Reading an antibody interface with RdgC

The starting design was an antibody Fv modelled against the strands and loops of recombination-associated protein RdgC from Cytophagales. All structures and outcomes here were computed, and none was tested experimentally.

Target sequence: MRVVKELPLGDIKATIFYWNNKYLLKLEQGLLEQTFKVPETEISGEQDLEALLTEDFLNKARLRFRDMMADLQAALF

Starting design: VH: QVELVQSGAEVKKPGESLKISCKGSGYNFDESEVGWVRQAPGKGLEWMGEILLEFDFIEYSPSFQGQVTISADKSISTAYLQWSSLKASDTAMYYCARDIDDSDPFAYWGQGTLVTVSS VL: DIALTQPASVSGSPGQSITISCTGTSSNIGRHNDVSWYQQHPGKAPKLMIYEVNKRPSGVSNRFSGSKSGNTASLTISGLQAEDEADYYCSSWDSSLEGWVFGGGTKLTVL

Structure prediction before any mutation:
């Protein structure tokens, strides 16, 4: 496994990894993370994976992070 | 220095369980991977599967899916390969291995664990 | 099953060059550059000699070189020495099996 690229995207840090003919896209926000496996056959390299990080994609990820944080806070308190 | 140290040789009977270990040192174990490779006596190498420790993702070769369990304990930098019920055909040398950091999971190898299954 | 085909044995004299072939398909060697070669002496763990078709790890002699063309990868050992006598395995990712595959191995004898 190797780190291909790290992308600071404001409130989200995106990291792209390569492992066993797959790209792994990890999104981090504070204590929370989301990870996606993208088969190499679905894209032509890490640049195509970066192009998937549209405003719409990231906003949907932020909504999931908001719900994850709410669930975690409810469980901690 | 990168080192993979495996548990000692095992002599078992069919139907017994077994868990062998691979301890990594000299690198960040938690951000790495451990693969398992089988070599039956007088035969070649076979990829069994691997665990990606950063994400706890486990992949198995189709030939070994459901036959073995791969796991790890990050607190002691140790990966495991285990059987719930050994067969005589499980007699082999088992190697753990890890990558150099790019696209080859077998850059560094443990010394091997010989498992003998006989009645 | 063995997904990559290697000759069962090759031989050479000290100082000669030899080549070991590894023939796969368009789902492995023909598609991927994750091609590696391993040396295994009797009773020892395999040692990585070549990765990514033609790259050498630190500490591996430049007498070892790799290449590929189409579905066939090749390991070339120049200036053959007695200690090169071993089994040699190729490996590749296989997109059809979604896994790593090895060749059946080649026994190199130095005469």
């Amino acid at each position: 496994m190797r780190v291909v690229k790290e992308l600071p995207l404001g409130d989200i840090k995106a990291t792209i990894f390569y492992w066993n003919n797959k790209y792994l896209l990890k999104l981090e926000q504070g204590l929370l993370e989301q990870t996606f496996k993208v088969p190499e056959t679905e894209i032509s390299g890490e640049q195509d994976l970066e192009a998937l990080l549209t405003e719409d994609f990231l906003n949907k990820a932020r909504l999931r992070f908001r719900d994850m944080m709410a669930d975690l806070q409810a469980a901690l308190f | 220095q990168v080192e993979l140290v495996q548990s000692g040789a095992e002599v078992k009977k069919p139907g017994e369980s077994l868990k062998i270990s691979c301890k990594g040192s000299g690198y960040n174990f938690d951000e790495s991977e451990v693969g398992w490779v089988r070599q039956a006596p007088g035969k070649g190498l076979e990829w069994m599967g691997e665990i990606l420790l950063e994400f706890d993702f486990i992949e198995y070769s189709p030939s070994f899916q459901g036959q073995v369990t791969i796991s790890a304990d990050k607190s002691i930098s140790t990966a495991y390969l285990q059987w719930s019920s050994l067969k005589a055909s499980d007699t082999a040398m088992y190697y753990c291995a890890r990558d150099i950091d790019d696209s080859d999971p077998f850059a560094y190898w443990g010394q091997g664990t010989l498992v003998t299954v006989s009645s | 099953d063995i997904a990559l085909t290697q000759p069962a044995s090759v031989s050479g004299s000290p100082g000669q060059s030899i080549t070991i072939s590894c023939t796969g398909t368009s789902s492995n060697i023909g598609r991927h550059n994750d091609v590696s070669w391993y040396q295994q002496h009797p009773g020892k763990a395999p040692k990585l000699m070549i990765y990514e078709v033609n790259k050498r790890p630190s500490g591996v002699s430049n007498r070892f070189s790799g290449s590929k063309s189409g579905n066939t990868a090749s390991l070339t050992i120049s200036g053959l020495q007695a200690e090169d006598e071993a089994d040699y395995y190729c490996s590749s990712w296989d997109s059809s099996l979604e896994g790593w595959v090895f060749g059946g191995g080649t026994k190199l004898t130095v005469l």

Numbering runs sequentially along each chain. Binder residues are marked heavy or light, and all others belong to the target. In CDR-H2, heavy Leu52, Phe55 and Phe57 covered a patch including target Met1, Phe17, Trp19 and Leu24, while neighboring glutamates paired with target lysines. In CDR-L3, light Trp93 and Trp100 lay against the target's Asn20–Asn21 loop. Each step was compared with the parent, the best design up to then.

Step 1 made heavy Asp101Ile and light Asp34Thr/Trp93His, and was predicted to come out behind the parent. Both aspartates had been peripheral, whereas light Trp93 had rested on the asparagine loop. Histidine may have covered it less well, but no reliable structure emerged to check this.

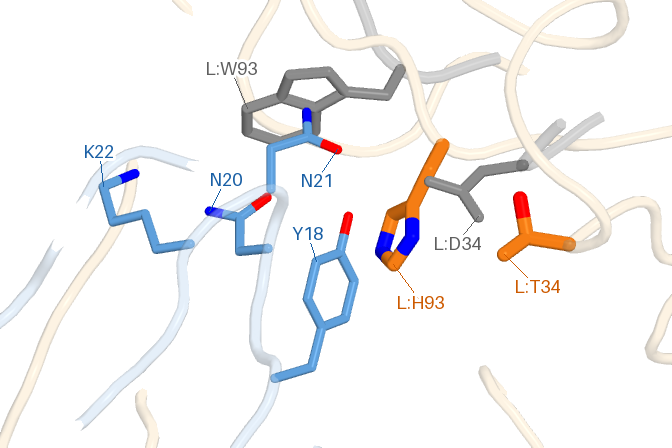
Light Trp93His/Asp34Thr are shown with old side chains gray, new ones orange, and target Tyr18, Asn20 and Asn21 blue. The close-ups each come from a single predicted structure, whose polar contacts are dashed; the text follows the consensus of the predictions, so the two can differ.

Step 2, heavy Glu50Leu/Leu52Phe/Ser103Asp with light Trp100Tyr, was classed as reducing predicted affinity. Heavy Glu50 had hydrogen-bonded to target Trp19 and Asn20, which a leucine side chain cannot do. That was one possible cost, though the variant's placement was uncertain.

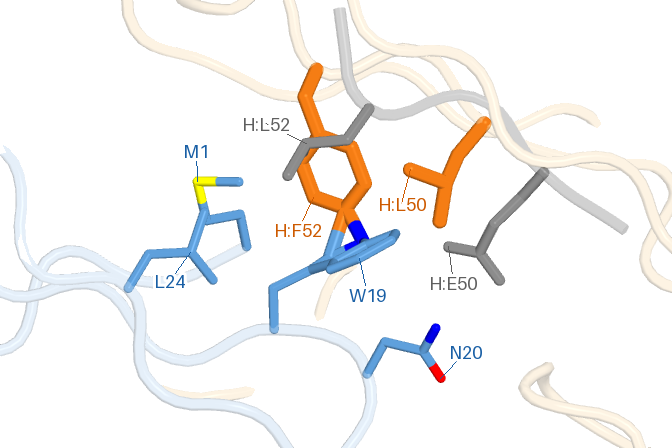
Heavy Leu52Phe/Glu50Leu are shown beside target Met1, Trp19, Asn20 and Leu24.

In step 3, heavy Leu52Ile/Asp99Asn/Asp101Ser/Ser103Asp made modelled binding worse. Heavy Leu52 had touched target Met1 and Trp19, and heavy Asp99 had bonded to the Met1 backbone. Altered branching or charge could have disturbed this corner, but the new contacts were unresolved.

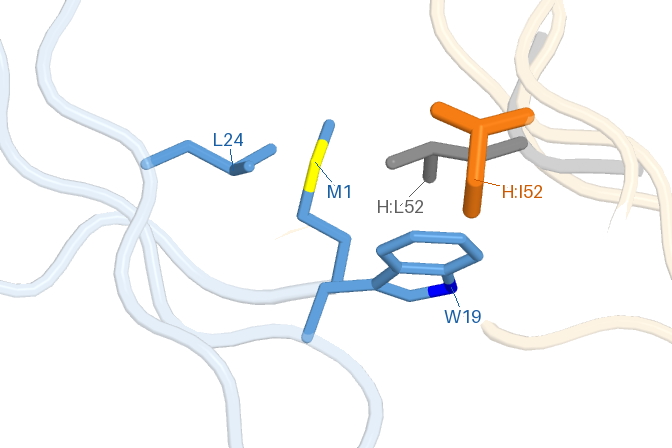
Heavy Leu52Ile is shown with target Met1, Trp19 and Leu24.

Following heavy Phe57Gln and light Trp93Tyr/Trp100Asn in step 4, the binder was expected to hold less tightly. The original rings had met the hydrophobic patch and asparagine loop. Smaller, more polar replacements perhaps buried less surface, although they could not be positioned reliably.

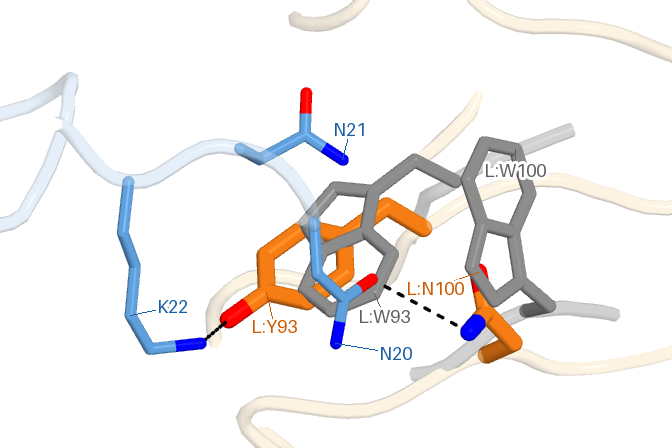
Light Trp93Tyr/Trp100Asn are shown near target Asn20, Asn21 and Lys22.

For step 5, heavy Glu50Gln/Phe55Asn with light Asp34Asn/Trp93Lys, predicted affinity fell. Heavy Phe55 had nestled against target Met1, Phe17 and Leu24, a nonpolar setting that probably suited asparagine poorly. With several replacements and no dependable structure, the cause stayed open.

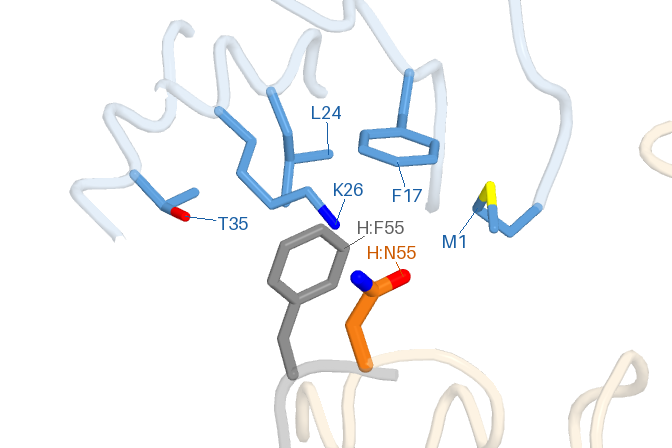
Heavy Phe55Asn is shown among target Met1, Phe17, Leu24, Lys26 and Thr35.

Step 6 combined heavy Glu54Arg/Phe55Val/Asp102Tyr with light Trp100Arg and was predicted to trail the parent. Heavy Glu54 had formed a salt bridge with target Lys26, and light Trp100 had bonded to Asn20. Arginines may have been unwelcome on this lysine-rich surface, but their positions remained unclear.

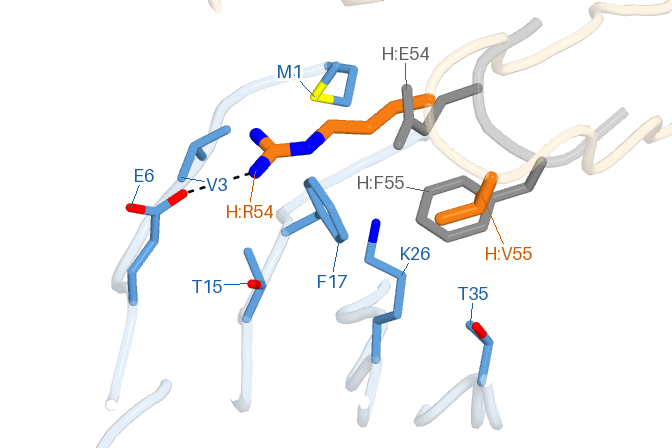
Heavy Phe55Val/Glu54Arg are shown near target Met1, Phe17, Lys26 and Thr35.

Step 7, heavy Phe57Glu alone, was computed to be affinity-reducing. The ring had lain across target Trp19, Leu24, Thr35 and Lys37. No trustworthy arrangement was found for glutamate, but the result suggested that nonpolar contact mattered more here than a charge complementary to Lys37.

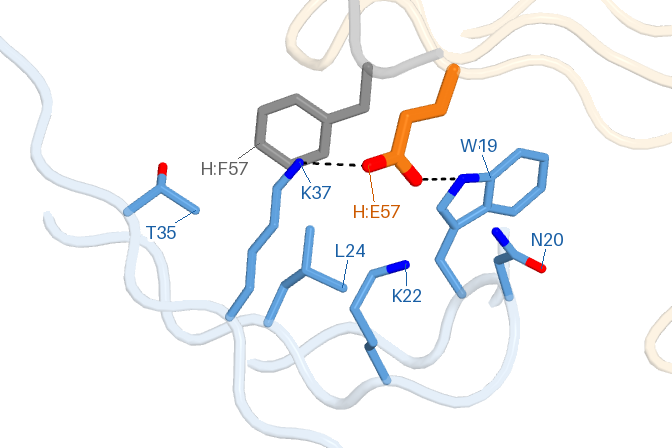
Heavy Phe57Glu is shown with target Trp19, Leu24, Thr35 and Lys37.

In step 8, heavy Glu59Met and light Trp93Glu/Trp100Thr worsened predicted binding. Methionine could not keep heavy Glu59's salt bridge to target Lys22, and both light-chain rings against the asparagine loop were gone. Either loss could have mattered, and the resulting geometry was uncertain.

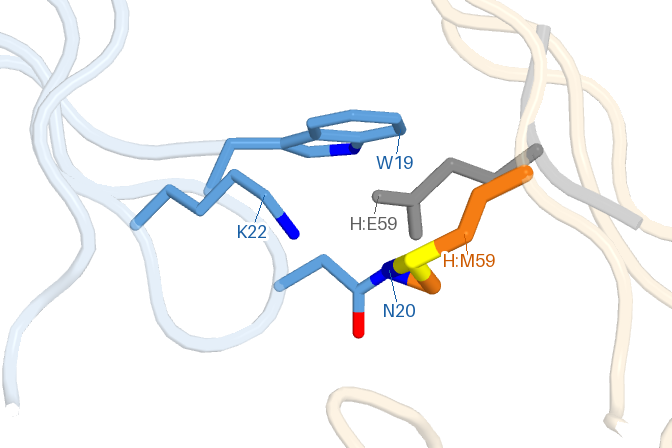
Heavy Glu59Met is shown beside target Trp19, Asn20 and Lys22.

Following heavy Glu33Ser/Phe55Leu/Asp101Glu in step 9, the design was predicted to bind far more tightly and became the parent. Heavy Ser33, in CDR-H1, rested against target Trp19, giving up glutamate's hydrogen bonds to Met1 and Trp19. Heavy Leu55 still met Phe17, Leu24 and Lys26, while heavy Glu101 made no lasting contact. Heavy Glu54 newly reached Phe17, and heavy Asp104 reached Trp19. Smaller side chains at heavy 33 and 55 may have let the loops settle, but no replacement could be credited alone.

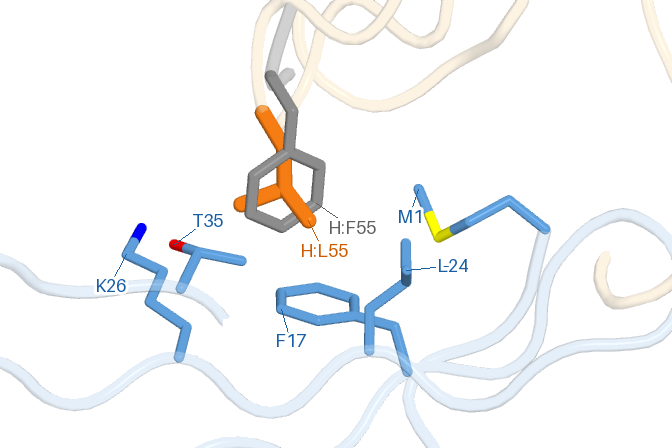
Heavy Phe55Leu is shown among target Met1, Phe17, Leu24, Lys26 and Thr35.

For heavy Asp102Gly in step 10, predicted affinity stayed about level, and the parent was kept. Aspartate and glycine alike only grazed target Met1 and Arg2, suggesting that this CDR-H3 side chain contributed little. Heavy Glu59 gained a hydrogen bond to Asn20 without evident benefit.

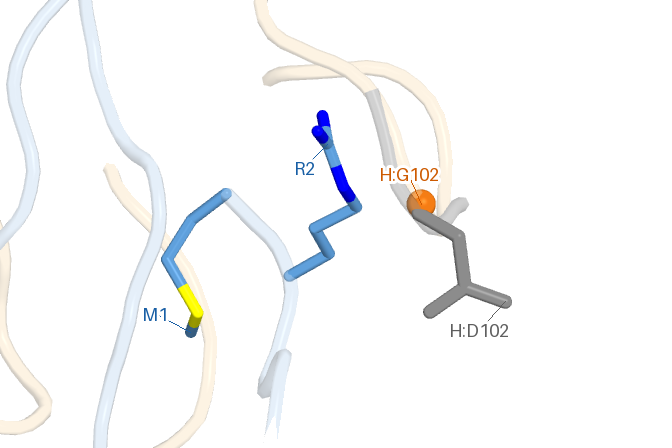
Heavy Asp102Gly is shown beside target Met1 and Arg2.

Step 11, heavy Leu52Gly/Phe57Tyr/Asp102Asn/Asp104Glu, was predicted to come out far behind the parent. Glycine removed a side chain that had touched target Met1 and Trp19, and glutamate lengthened one that had bonded to the backbones of Met1 and Asn20. Both were plausible costs, though the complex could not be modelled with confidence.

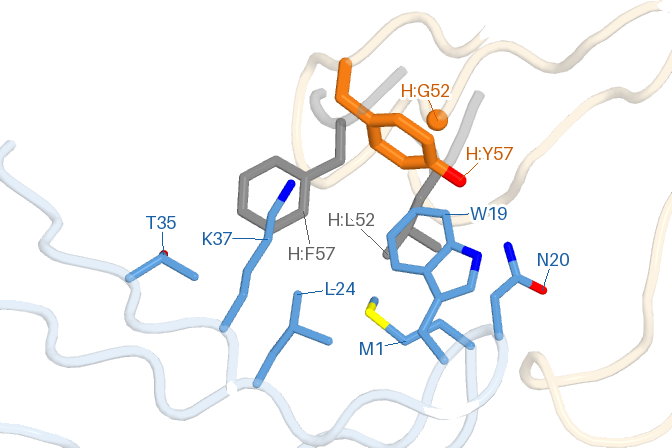
Heavy Phe57Tyr/Leu52Gly are shown with target Met1, Trp19, Leu24 and Lys37.

Step 12, heavy Phe57Ile, was classed as enhancing predicted affinity and was carried forward. Isoleucine kept the contacts with target Leu24 and Lys37 but let go of Thr35, and heavy Glu59 gained a salt bridge to Lys37. Unlike the earlier glutamate, isoleucine preserved a nonpolar surface, and its compactness perhaps made room for that ion pair.

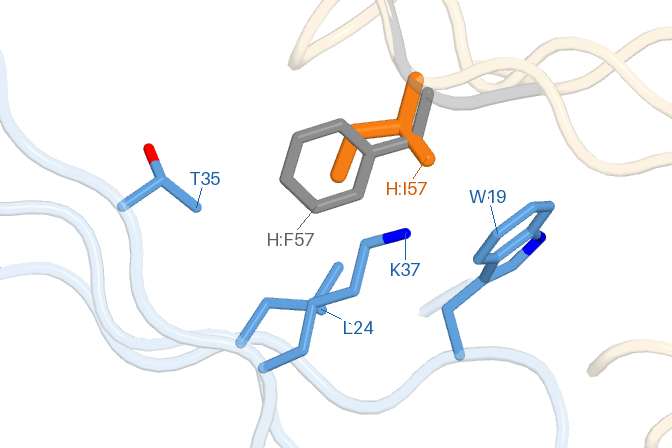
Heavy Phe57Ile is shown with target Trp19, Leu24, Thr35 and Lys37.

In step 13, heavy Ser103Thr and light Asp34Glu/Trp93Phe made modelled binding far worse. Light Phe93 still covered the asparagine loop. Light Glu34 added a hydrogen bond to target Tyr18 but approached the like-charged Glu40. Heavy 103 lost its backbone bond to Met1, and heavy Asp104 lost its bonds to Met1 and Asn20 and its contact with Trp19. Repulsion and CDR-H3 disruption may have outweighed gains such as a salt bridge from heavy Asp102 to Arg2.

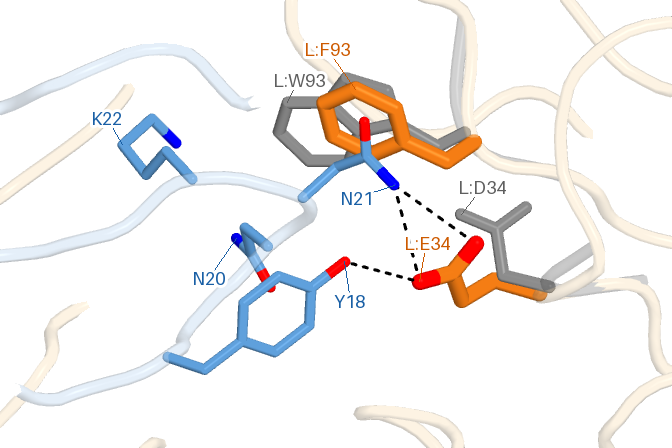
Light Trp93Phe/Asp34Glu are shown near target Tyr18, Asn20 and Asn21.

Following light Asp34Ile in step 14, weaker binding was expected. This CDR-L1 position exchanged a hydrogen bond to target Asn21 for simple packing, and heavy Ser103 lost its backbone bond to Met1. New contacts, including a salt bridge from light Arg31 to Glu40, apparently did not compensate.

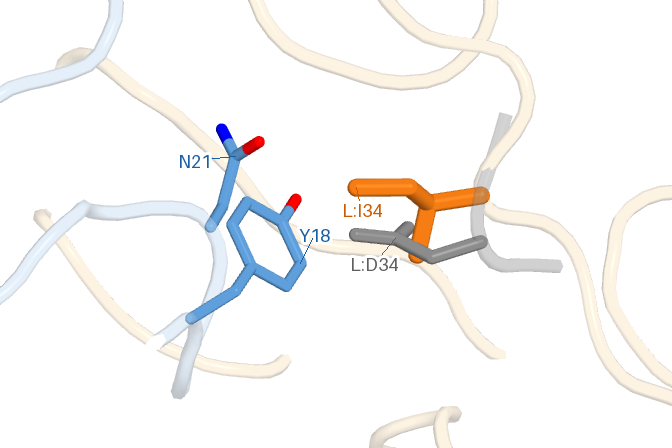
Light Asp34Ile is shown beside target Tyr18 and Asn21.

For heavy Asp104Tyr in step 15, computed affinity fell. Aspartate had bonded to the target backbone at Met1 and Asn20 and leaned on Trp19. Tyrosine held no consistent contact, and heavy Ser103's bond to Met1 also disappeared. The short carboxylate therefore seemed to anchor CDR-H3.

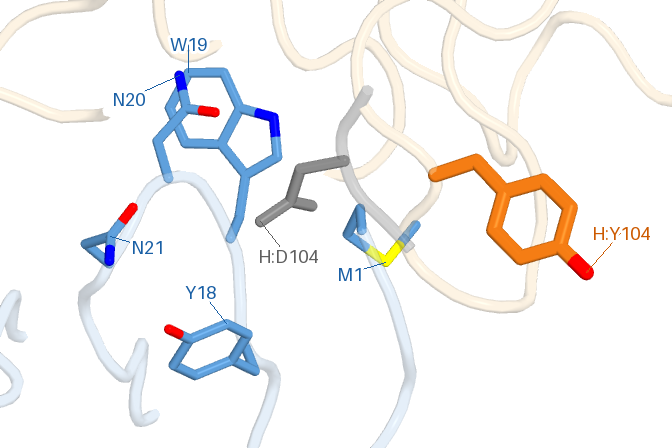
Heavy Asp104Tyr is shown with target Met1, Trp19 and Asn20.

Step 16, heavy Glu54Ile with light His32Asn/Glu98Asp/Gly99Ala, was predicted to come out ahead and became the parent. Heavy Ile54 left target Met1 but stayed against Phe17, a reasonable partner for a nonpolar side chain. Light 32 lost its hydrogen bond to Asn21 as light Ser95 gained one, and heavy Ile57 reached Trp19 as heavy Ser33 eased away. Light Asp98 only brushed Lys22, and light Ala99 had no regular partner. The gain could not be assigned to any one replacement.

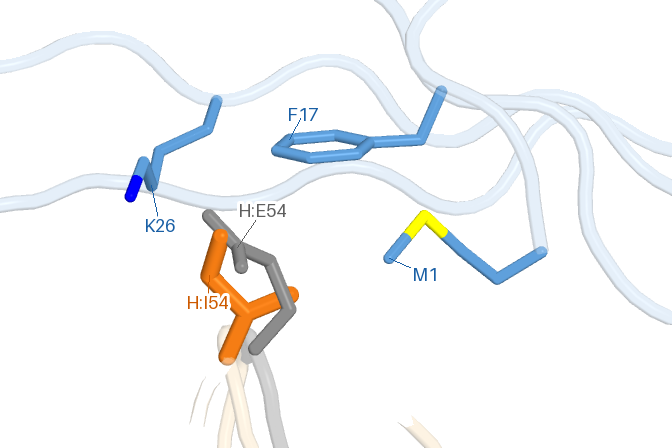
Heavy Glu54Ile is shown beside target Met1, Phe17 and Lys26.

In step 17, heavy Ser33Leu/Leu52Met/Ser103Phe made predicted binding far worse. Heavy Leu33 met target Trp19, heavy Met52 extended to Phe17 and Leu24, and heavy Phe103 found Tyr18. However, heavy 103 and Asp104 lost their bonds to Met1, and the latter also left Trp19. The extra packing may have come at the expense of CDR-H3's seating.

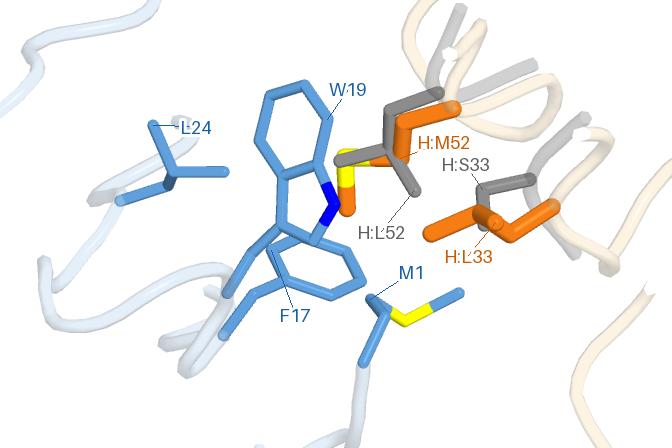
Heavy Leu52Met/Ser33Leu are shown among target Met1, Phe17, Trp19 and Leu24.

Following heavy Asp102Leu in step 18, the binder was expected to hold far less tightly. Where aspartate had hardly engaged, leucine lay against target Arg2 and made a backbone bond to Met1. Heavy Ser103 and Asp104 lost their own bonds to Met1, and heavy Asp104 again left Trp19. Since glycine had been tolerated, the likelier problem was a shifted loop rather than the missing charge.

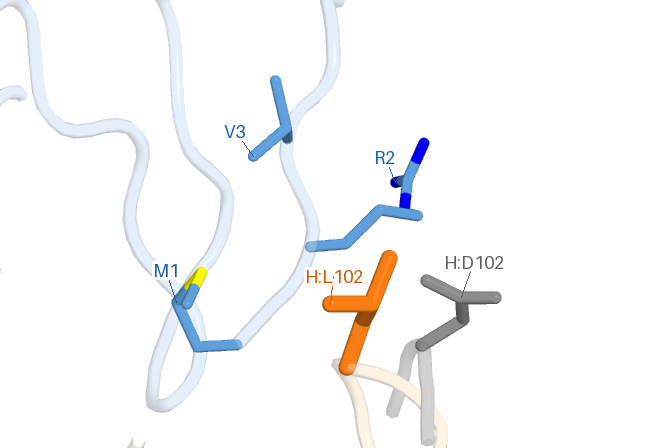
Heavy Asp102Leu is shown with target Met1, Arg2 and Val3.

The best design came from step 16 and carried heavy Glu33Ser/Glu54Ile/Phe55Leu/Phe57Ile/Asp101Glu and light His32Asn/Glu98Asp/Gly99Ala. It was predicted to bind far better than the start, with moderate confidence in its interface.

Final design: VH: QVELVQSGAEVKKPGESLKISCKGSGYNFDESSVGWVRQAPGKGLEWMGEILLILDIIEYSPSFQGQVTISADKSISTAYLQWSSLKASDTAMYYCARDIEDSDPFAYWGQGTLVTVSS VL: DIALTQPASVSGSPGQSITISCTGTSSNIGRNNDVSWYQQHPGKAPKLMIYEVNKRPSGVSNRFSGSKSGNTASLTISGLQAEDEADYYCSSWDSSLDAWVFGGGTKLTVL

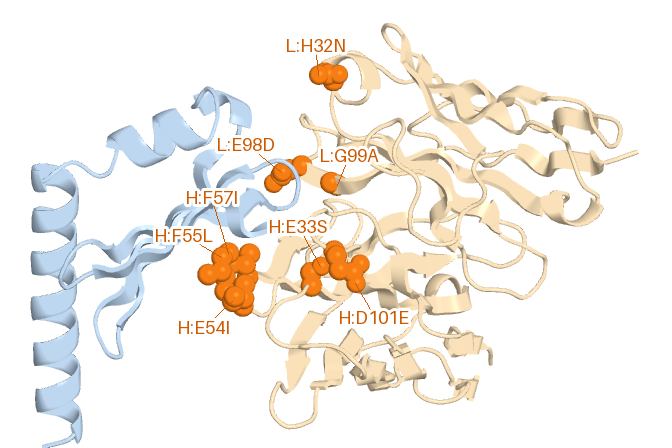
The final complex is shown with the target pale blue, the binder pale orange, and side chains that differ from the start as orange spheres.

The predictions favored medium-sized aliphatic side chains at heavy 52, 54, 55 and 57 over target Phe17, Trp19 and Leu24, although only heavy Ile57 was shown to help on its own. Beside them, heavy Glu59 paired with Lys22 and Lys37. The asparagine loop was held by light Trp93 and Trp100, with further hydrogen bonds from heavy Glu50 and light Ser95. In CDR-H3, the predictions favored keeping heavy Asp99, Ser103 and Asp104, small polar residues bonded to the target backbone at Met1. They argued against glutamate at heavy 57, isoleucine at light 34, and bulky replacements at heavy 102 to 104, where added packing did not make up for lost backbone hydrogen bonds.